Scientist: The target is a cyclase from Pseudomonadota, with this sequence: MKPPHLLTHIPDPDAEPYTPDPRSAWRVKLAFRVDFTNGGHVEGEDFLLDIPGRDLSTERAAEILVSSMNLLRAGPVTIRSMHIVRRGEHDDL

The starting design is a 67-residue minibinder: SVEEDIEELLSRINRLRDLPGRFTLDFYFPAGDYKKKYISVELNDGETVTLPIKRVGDYLLITIPFQ

The two are predicted to dock like this:
């Protein structure tokens, strides 16, 4: 079990949406679970999103995660891990 | 219904392919009486991808790799 940095956050529909920024120096790399209001869920890891600086709250990470995928029935978001990475170091796989 | 939920997922798959990096999404749908073992997705370039539907406990699992 991977605990203690878990955040369960219900996305705010009024939060600023994710906008790709191909000039950003930084990305966030996420492992997550999104529970849907219909009882299903989605899990993922190694998910990369552009961020404007080196800092990102876990609440904001949850918001941009949901908006980046345009998930309509998203309920609680659980962030299992979050790493701030420099563009170019992890983009090549 | 689970069928409607799967179809909604498939309608979004092209947007998900535009995201950067390599990642895998595991979609879990509550299992019901859904009996198909595969689902086909038409990509925005007209190509069709067939994805297996796996039963995992009380869920149907569809795993989508992205490149």
């Amino acid at each position: 079990m991977k605990p203690p940095h878990l955040l369960t956050h219900i996305p705010d529909p009024d939060a600023e949406p994710y906008t790709p920024d191909p000039r950003s120096a930084w990305r966030v790399k996420l492992a997550f679970r999104v529970d849907f209001t219909n009882g299903g869920h989605v899990e993922g890891e190694d998910f990369l999103l552009d961020i404007p600086g080196r800092d990102l709250s876990t609440e904001r990470a949850a918001e941009i995660l949901v908006s980046s995928m345009n998930l309509l029935r998203a309920g609680p978001v659980t962030i299992r891990s979050m790493h701030i990475v420099r563009r170019g170091e992890h983009d090549d796989l | 219904s689970v069928e409607e939920d799967i179809e909604e997922l498939l309608s979004r798959i092209n947007r998900l392919r535009d995201l950067p990096g390599r990642f895998t999404l595991d979609f879990y749908f509550p299992a019901g009486d859904y009996k198909k073992k595969y689902i086909s997705v038409e990509l925005n370039d007209g190509e069709t991808v067939t994805l297996p539907i796996k039963r995992v406990g009380d869920y149907l699992l569809i795993t989508i790799p992205f490149q």

Where do they meet?

Colleague: Every structure and binding outcome here comes from prediction, not measurement. The binder's first strand pairs with target His41 and Glu43, laying side chains against target Phe36, Val42 and Phe47. Its first helix meets the target from Met69 to Arg73, and the intervening loop reaches target Phe47 and Arg27.

Scientist: What about mutating binder Arg12 to Thr and Phe27 to Trp?

Colleague: Predicted affinity is about the same, so neither is kept. On the helix, Thr12 trades target Asn70 and Leu72 for Met69. On the strand, Trp27 retains target Phe36 and Val42 and adds Leu71.

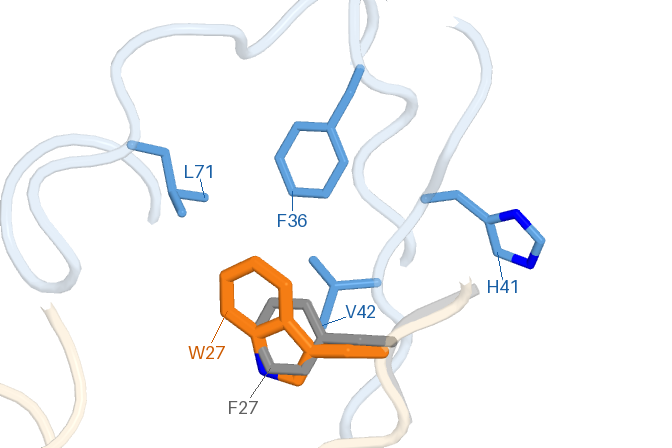
Phe27 to Trp, with the old side chain gray, the new one orange, and target Phe36, His41, Val42 and Leu71 blue. Dashes in these pictures mark polar contacts in a single prediction; a bond that most other predictions lack is treated as absent in the text.

Scientist: Pro20 to Glu with Leu25 to Phe?

Colleague: Computed binding holds level, and the starting design stays. In the loop, Glu20 leaves target Arg27 for a salt bridge with Arg87, but approaches the negative Asp50. Phe25 extends the strand's packing to target Phe32 and Phe47. Gains and losses may cancel.

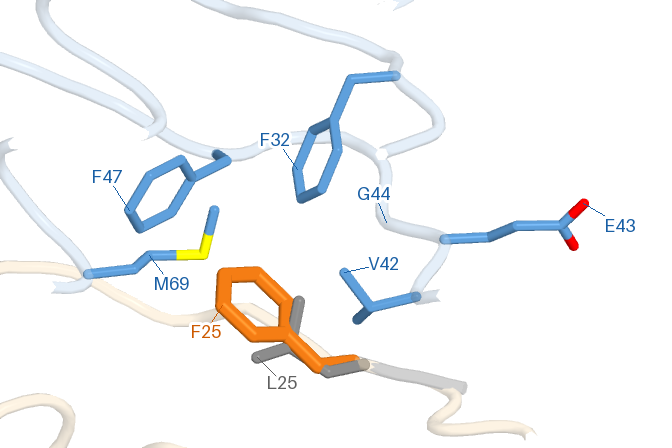
Leu25 to Phe among target Phe32, Val42, Phe47 and Met69.

Scientist: Ser11 to Glu and Leu19 to His?

Colleague: Computed binding goes up, making this the best design so far. His19 rests on target Phe47 as leucine does, and adds a hydrogen bond to the Leu48 backbone. Helix position 11 has no lasting contact either way, so histidine is the likelier cause, though it isn't isolated.

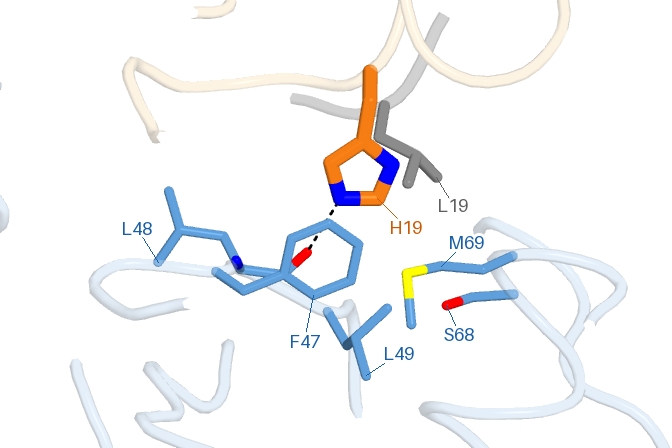
Leu19 to His beside target Phe47 and Leu48.

Scientist: Asp26 to Arg, on the first strand?

Colleague: Predicted affinity is higher, and Arg26 carries forward. Backbone pairing with target Glu43 persists, while a negative side chain beside that glutamate gives way to a salt bridge, plausibly relieving repulsion.

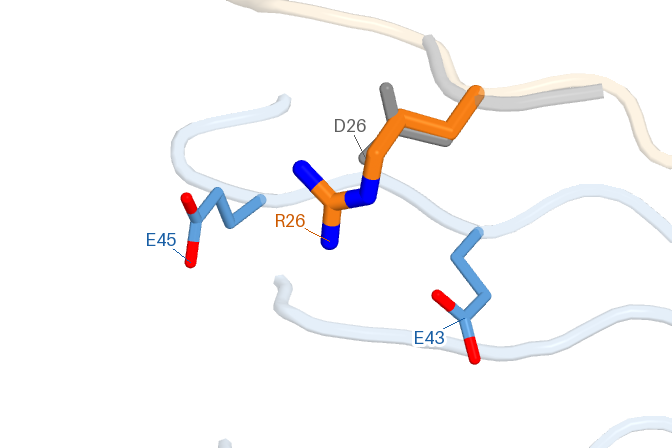
Asp26 to Arg beside target Glu43 and Glu45.

Scientist: His19 to Asn?

Colleague: The modelled interaction gets much weaker. Asparagine keeps the hydrogen bond to target Leu48 and adds one to Arg27, but loses the packing against Phe47. Polar contacts alone seem insufficient here.

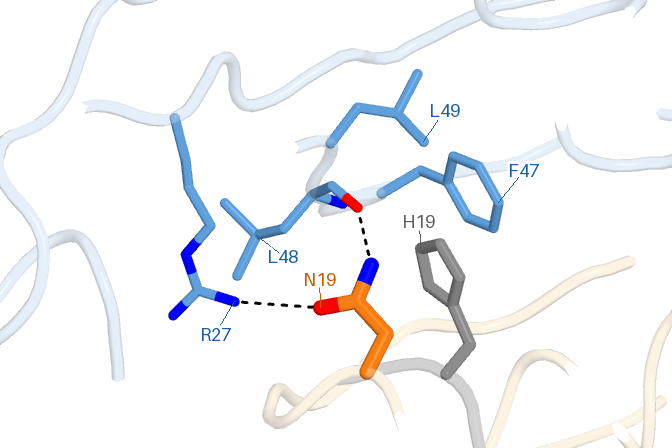
His19 to Asn near target Arg27, Phe47 and Leu48.

Scientist: How about Pro20 to Glu with Tyr28 to Gln?

Colleague: That variant underperforms badly in silico. Glu20 again swaps target Arg27 for Arg87. On the strand, Gln28 gains a hydrogen bond to target His41 but lacks tyrosine's contact with Glu43. Either mutation could be responsible.

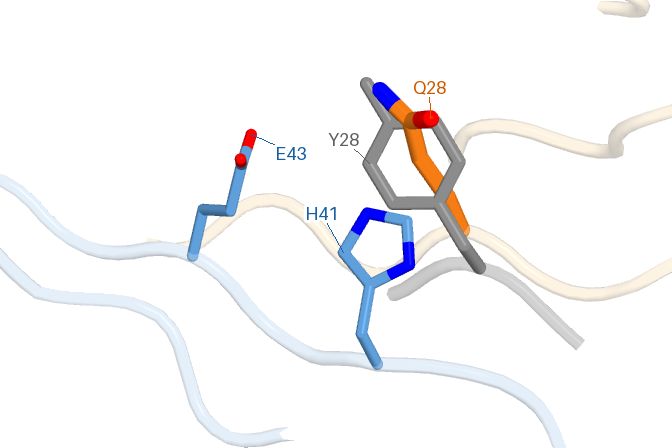
Tyr28 to Gln beside target His41 and Glu43.

Scientist: Leu16 to Gln and Tyr59 to Phe?

Colleague: Computed binding goes down sharply. Leu16, on the helix, lies against target Phe47 and Met69, whereas glutamine only grazes Ser68. Phe59, on the fifth strand, still meets target His41, so I suspect the polar residue at a hydrophobic patch.

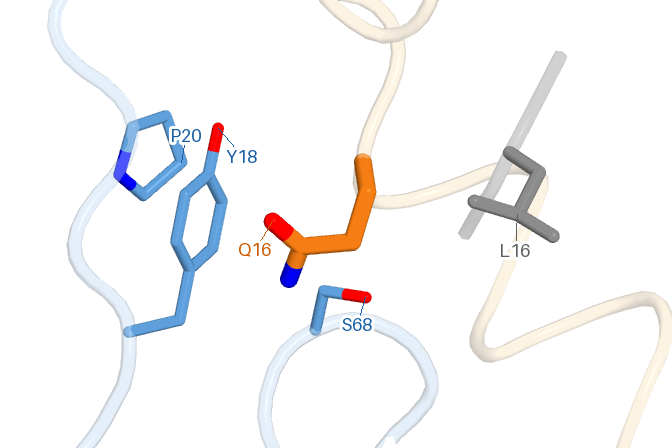
Leu16 to Gln, with the old binder laid onto the new pose, near target Tyr18, Pro20 and Ser68.

Scientist: Arg12 to Met with Phe23 to His?

Colleague: Predicted affinity is far lower. Met12 touches target Met69 and Leu71 but cannot donate arginine's hydrogen bond to the Met69 backbone. On the strand, the more polar His23 keeps target Phe47 and loses Asp46. The two effects can't be separated.

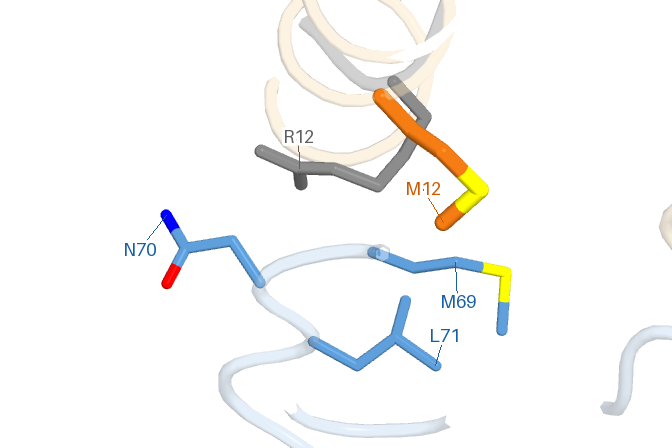
Arg12 to Met beside target Met69, Asn70 and Leu71.

Scientist: And Pro20 to Asp?

Colleague: Computed binding goes down steeply. Packing against target Arg27 becomes a salt bridge, but binder Arg15 loses target Ser68 and Met69, and binder Arg26 loses its bridge to Glu43. Proline's rigidity may help position the neighboring helix and strand.

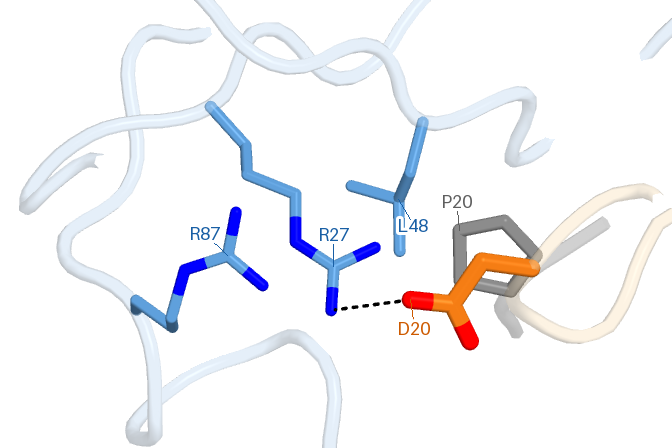
Pro20 to Asp near target Arg27, Leu48 and Arg87.

Scientist: Arg15 to Val with His19 to Thr?

Colleague: The modelled interaction gets far weaker. From the helix, Arg15 hydrogen-bonds to the target's Ser68 backbone and lies against Met69 and Asn70; the shorter valine hardly reaches. Thr19 keeps target Phe47 but drops the Leu48 bond. Both losses may count.

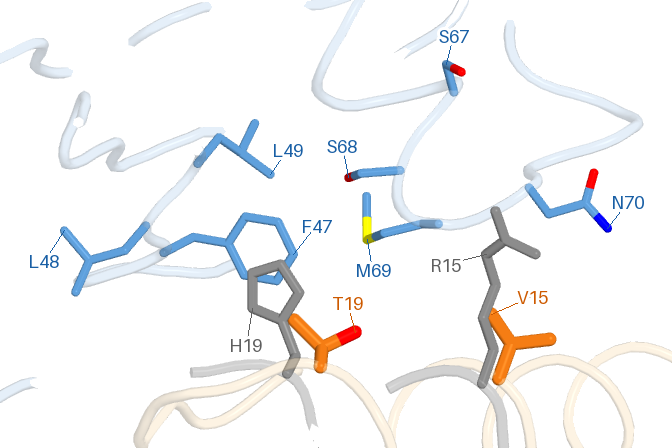
Arg15 to Val and His19 to Thr near target Phe47, Leu48, Ser68 and Met69.

Scientist: What do Leu16 to Val and Arg22 to Trp do?

Colleague: They leave predicted affinity much lower. Val16 still meets target Phe47 and Met69, and Trp22 turns a glancing loop contact into packing against target Leu93, so their own contacts don't explain it. Binder Arg12 and Arg15 lose hydrogen bonds to the target, perhaps because the helix shifts.

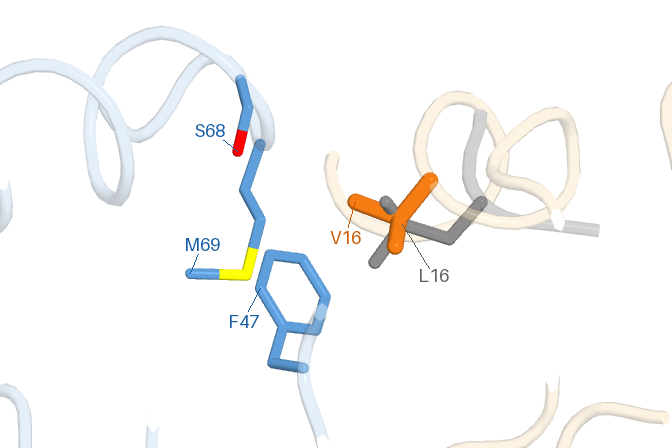
Leu16 to Val beside target Phe47, Ser68 and Met69.

Scientist: His19 to Phe?

Colleague: It underperforms in silico. The ring contacts target Phe47 and Ser68 but cannot hydrogen-bond to Leu48. Taken with asparagine, this suggests histidine suits the spot by supplying both packing and a hydrogen bond.

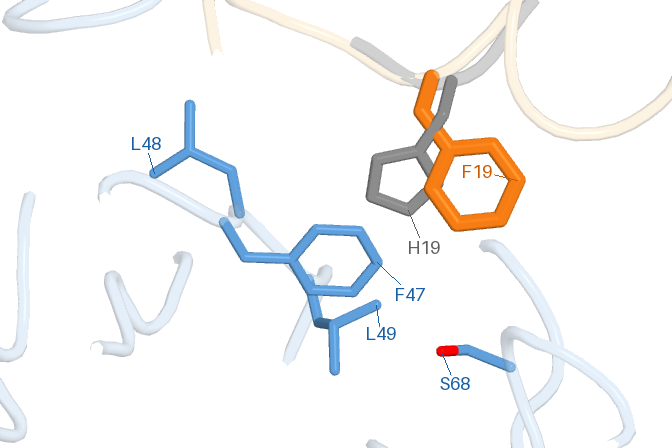
His19 to Phe near target Phe47, Leu48 and Ser68.

Scientist: Pro20 to Ile?

Colleague: Computed binding goes down a long way. Isoleucine contacts target Phe47 instead of Arg27, and the binder's helix loses hydrogen bonds to target Asn38, Ser68 and Met69. Loop shape may matter more than hydrophobicity.

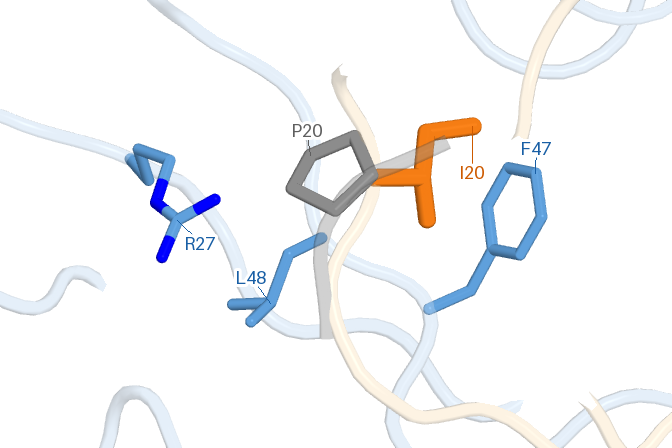
Pro20 to Ile near target Arg27, Phe47 and Leu48.

Scientist: Leu60 to Ile, on the fifth strand?

Colleague: Predicted affinity is essentially unchanged, so leucine stays. Neither residue has a persistent target contact. Binder Arg26 loses its salt bridge with target Glu43 at no evident cost.

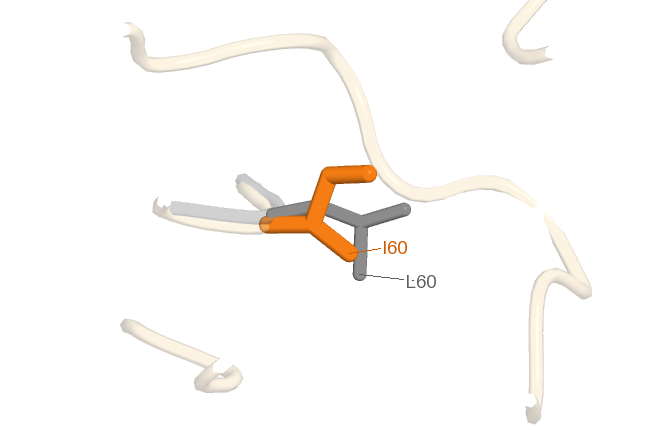
Leu60 to Ile, with no target residue close enough to draw.

Scientist: Gly21 to Tyr with Tyr28 to Lys?

Colleague: This variant underperforms severely in silico. Beforehand, Gly21 in the loop brushes target Leu48, and Tyr28 lies against His41 and Glu43. The mutated binder cannot be placed reliably, so contacts offer no explanation.

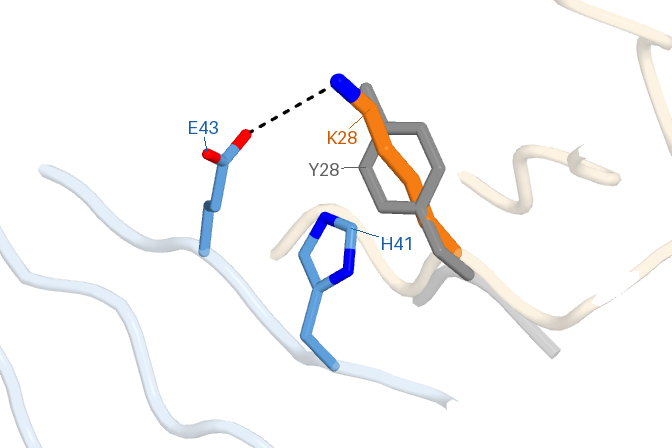
Tyr28 to Lys with target His41 and Glu43.

Scientist: Arg12 to Gly?

Colleague: The modelled interaction gets weaker. The hydrogen bond to target Met69 and the packing against Leu71 both vanish, and flexible glycine may also destabilize the helix.

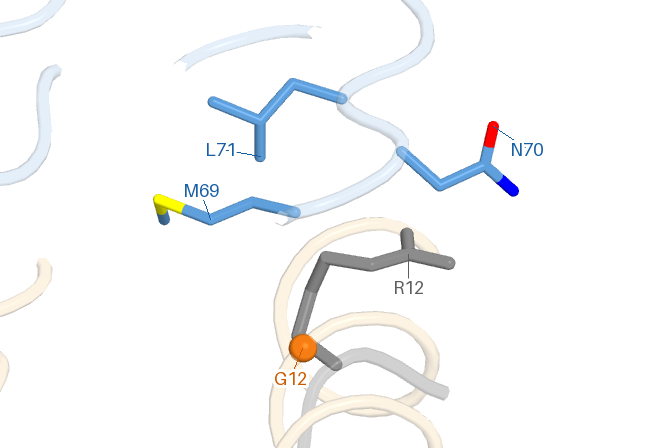
Arg12 to Gly near target Met69, Asn70 and Leu71.

Scientist: Arg26 to Tyr?

Colleague: Computed binding stays about level, and arginine is retained. Tyrosine keeps the backbone pairing with target Glu43 and replaces the salt bridge with packing. The earlier gain may therefore owe more to removing aspartate than to adding positive charge.

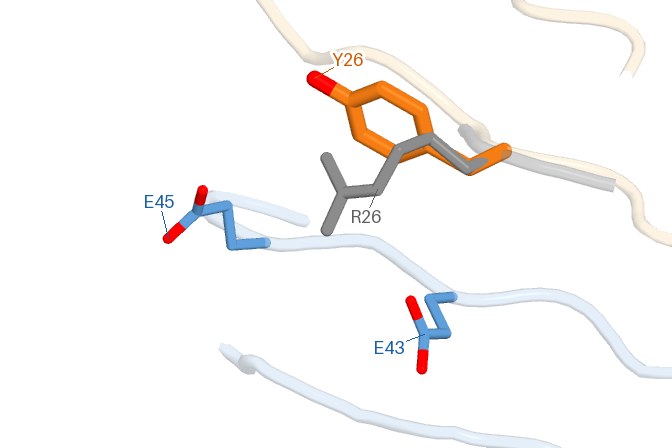
Arg26 to Tyr beside target Glu43 and Glu45.

Scientist: Asp5 to His and Arg12 to Val, both on the helix?

Colleague: Predicted affinity is higher, and both are kept. Where aspartate hydrogen-bonds to target Asn38, His5 packs against it and bonds to the backbone of Asn38 and Gly39. Val12 gives up arginine's hydrogen bond and only skims target Met69 and Leu71, while binder Glu8 settles against target Phe36 and Leu71, and binder Glu4 against Arg73. Neither mutation can be credited alone.

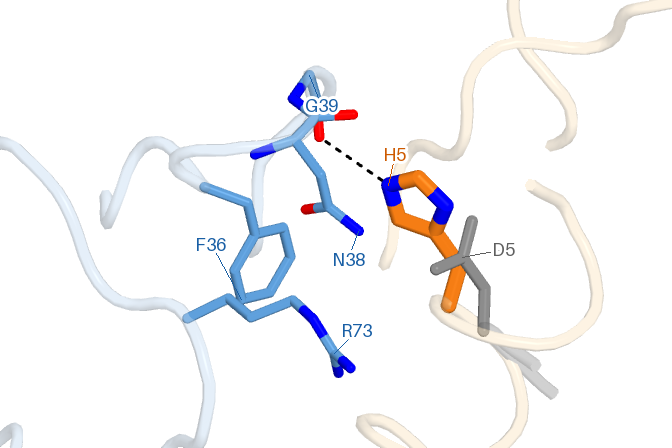
Asp5 to His near target Phe36, Asn38, Gly39 and Arg73.

Scientist: Which design is best overall?

Colleague: The one carrying His5, Glu11, Val12, His19 and Arg26, which far outperforms the start in silico: SVEEHIEELLEVINRLRDHPGRFTLRFYFPAGDYKKKYISVELNDGETVTLPIKRVGDYLLITIPFQ

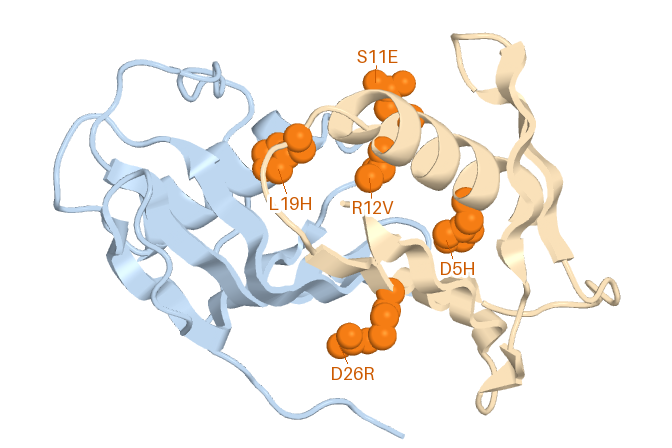
The final complex, with the target pale blue, the binder pale orange and side chains that differ from the start as orange spheres.

Scientist: So what does this target want from a binder?

Colleague: The predictions favor a strand paired with target His41 and Glu43, with arginine or tyrosine rather than aspartate at binder position 26. The best design also keeps aromatic Phe23, Phe27 and Tyr28, though none is varied alone. In the loop, they favor His19, which both covers target Phe47 and bonds to Leu48, and Pro20 against target Arg27. Aspartate and isoleucine are poor substitutes for that proline, and glutamate breaks even only alongside Phe25, in the starting design.

On the helix, paired mutations point to hydrophobic Leu16 against target Phe47 and Met69, long Arg15 reaching Met69 and Asn70, and His5 at Asn38 together with Val12. The predictions argue against glycine at binder position 12, and against trading the loop's packing for a new hydrogen bond or salt bridge.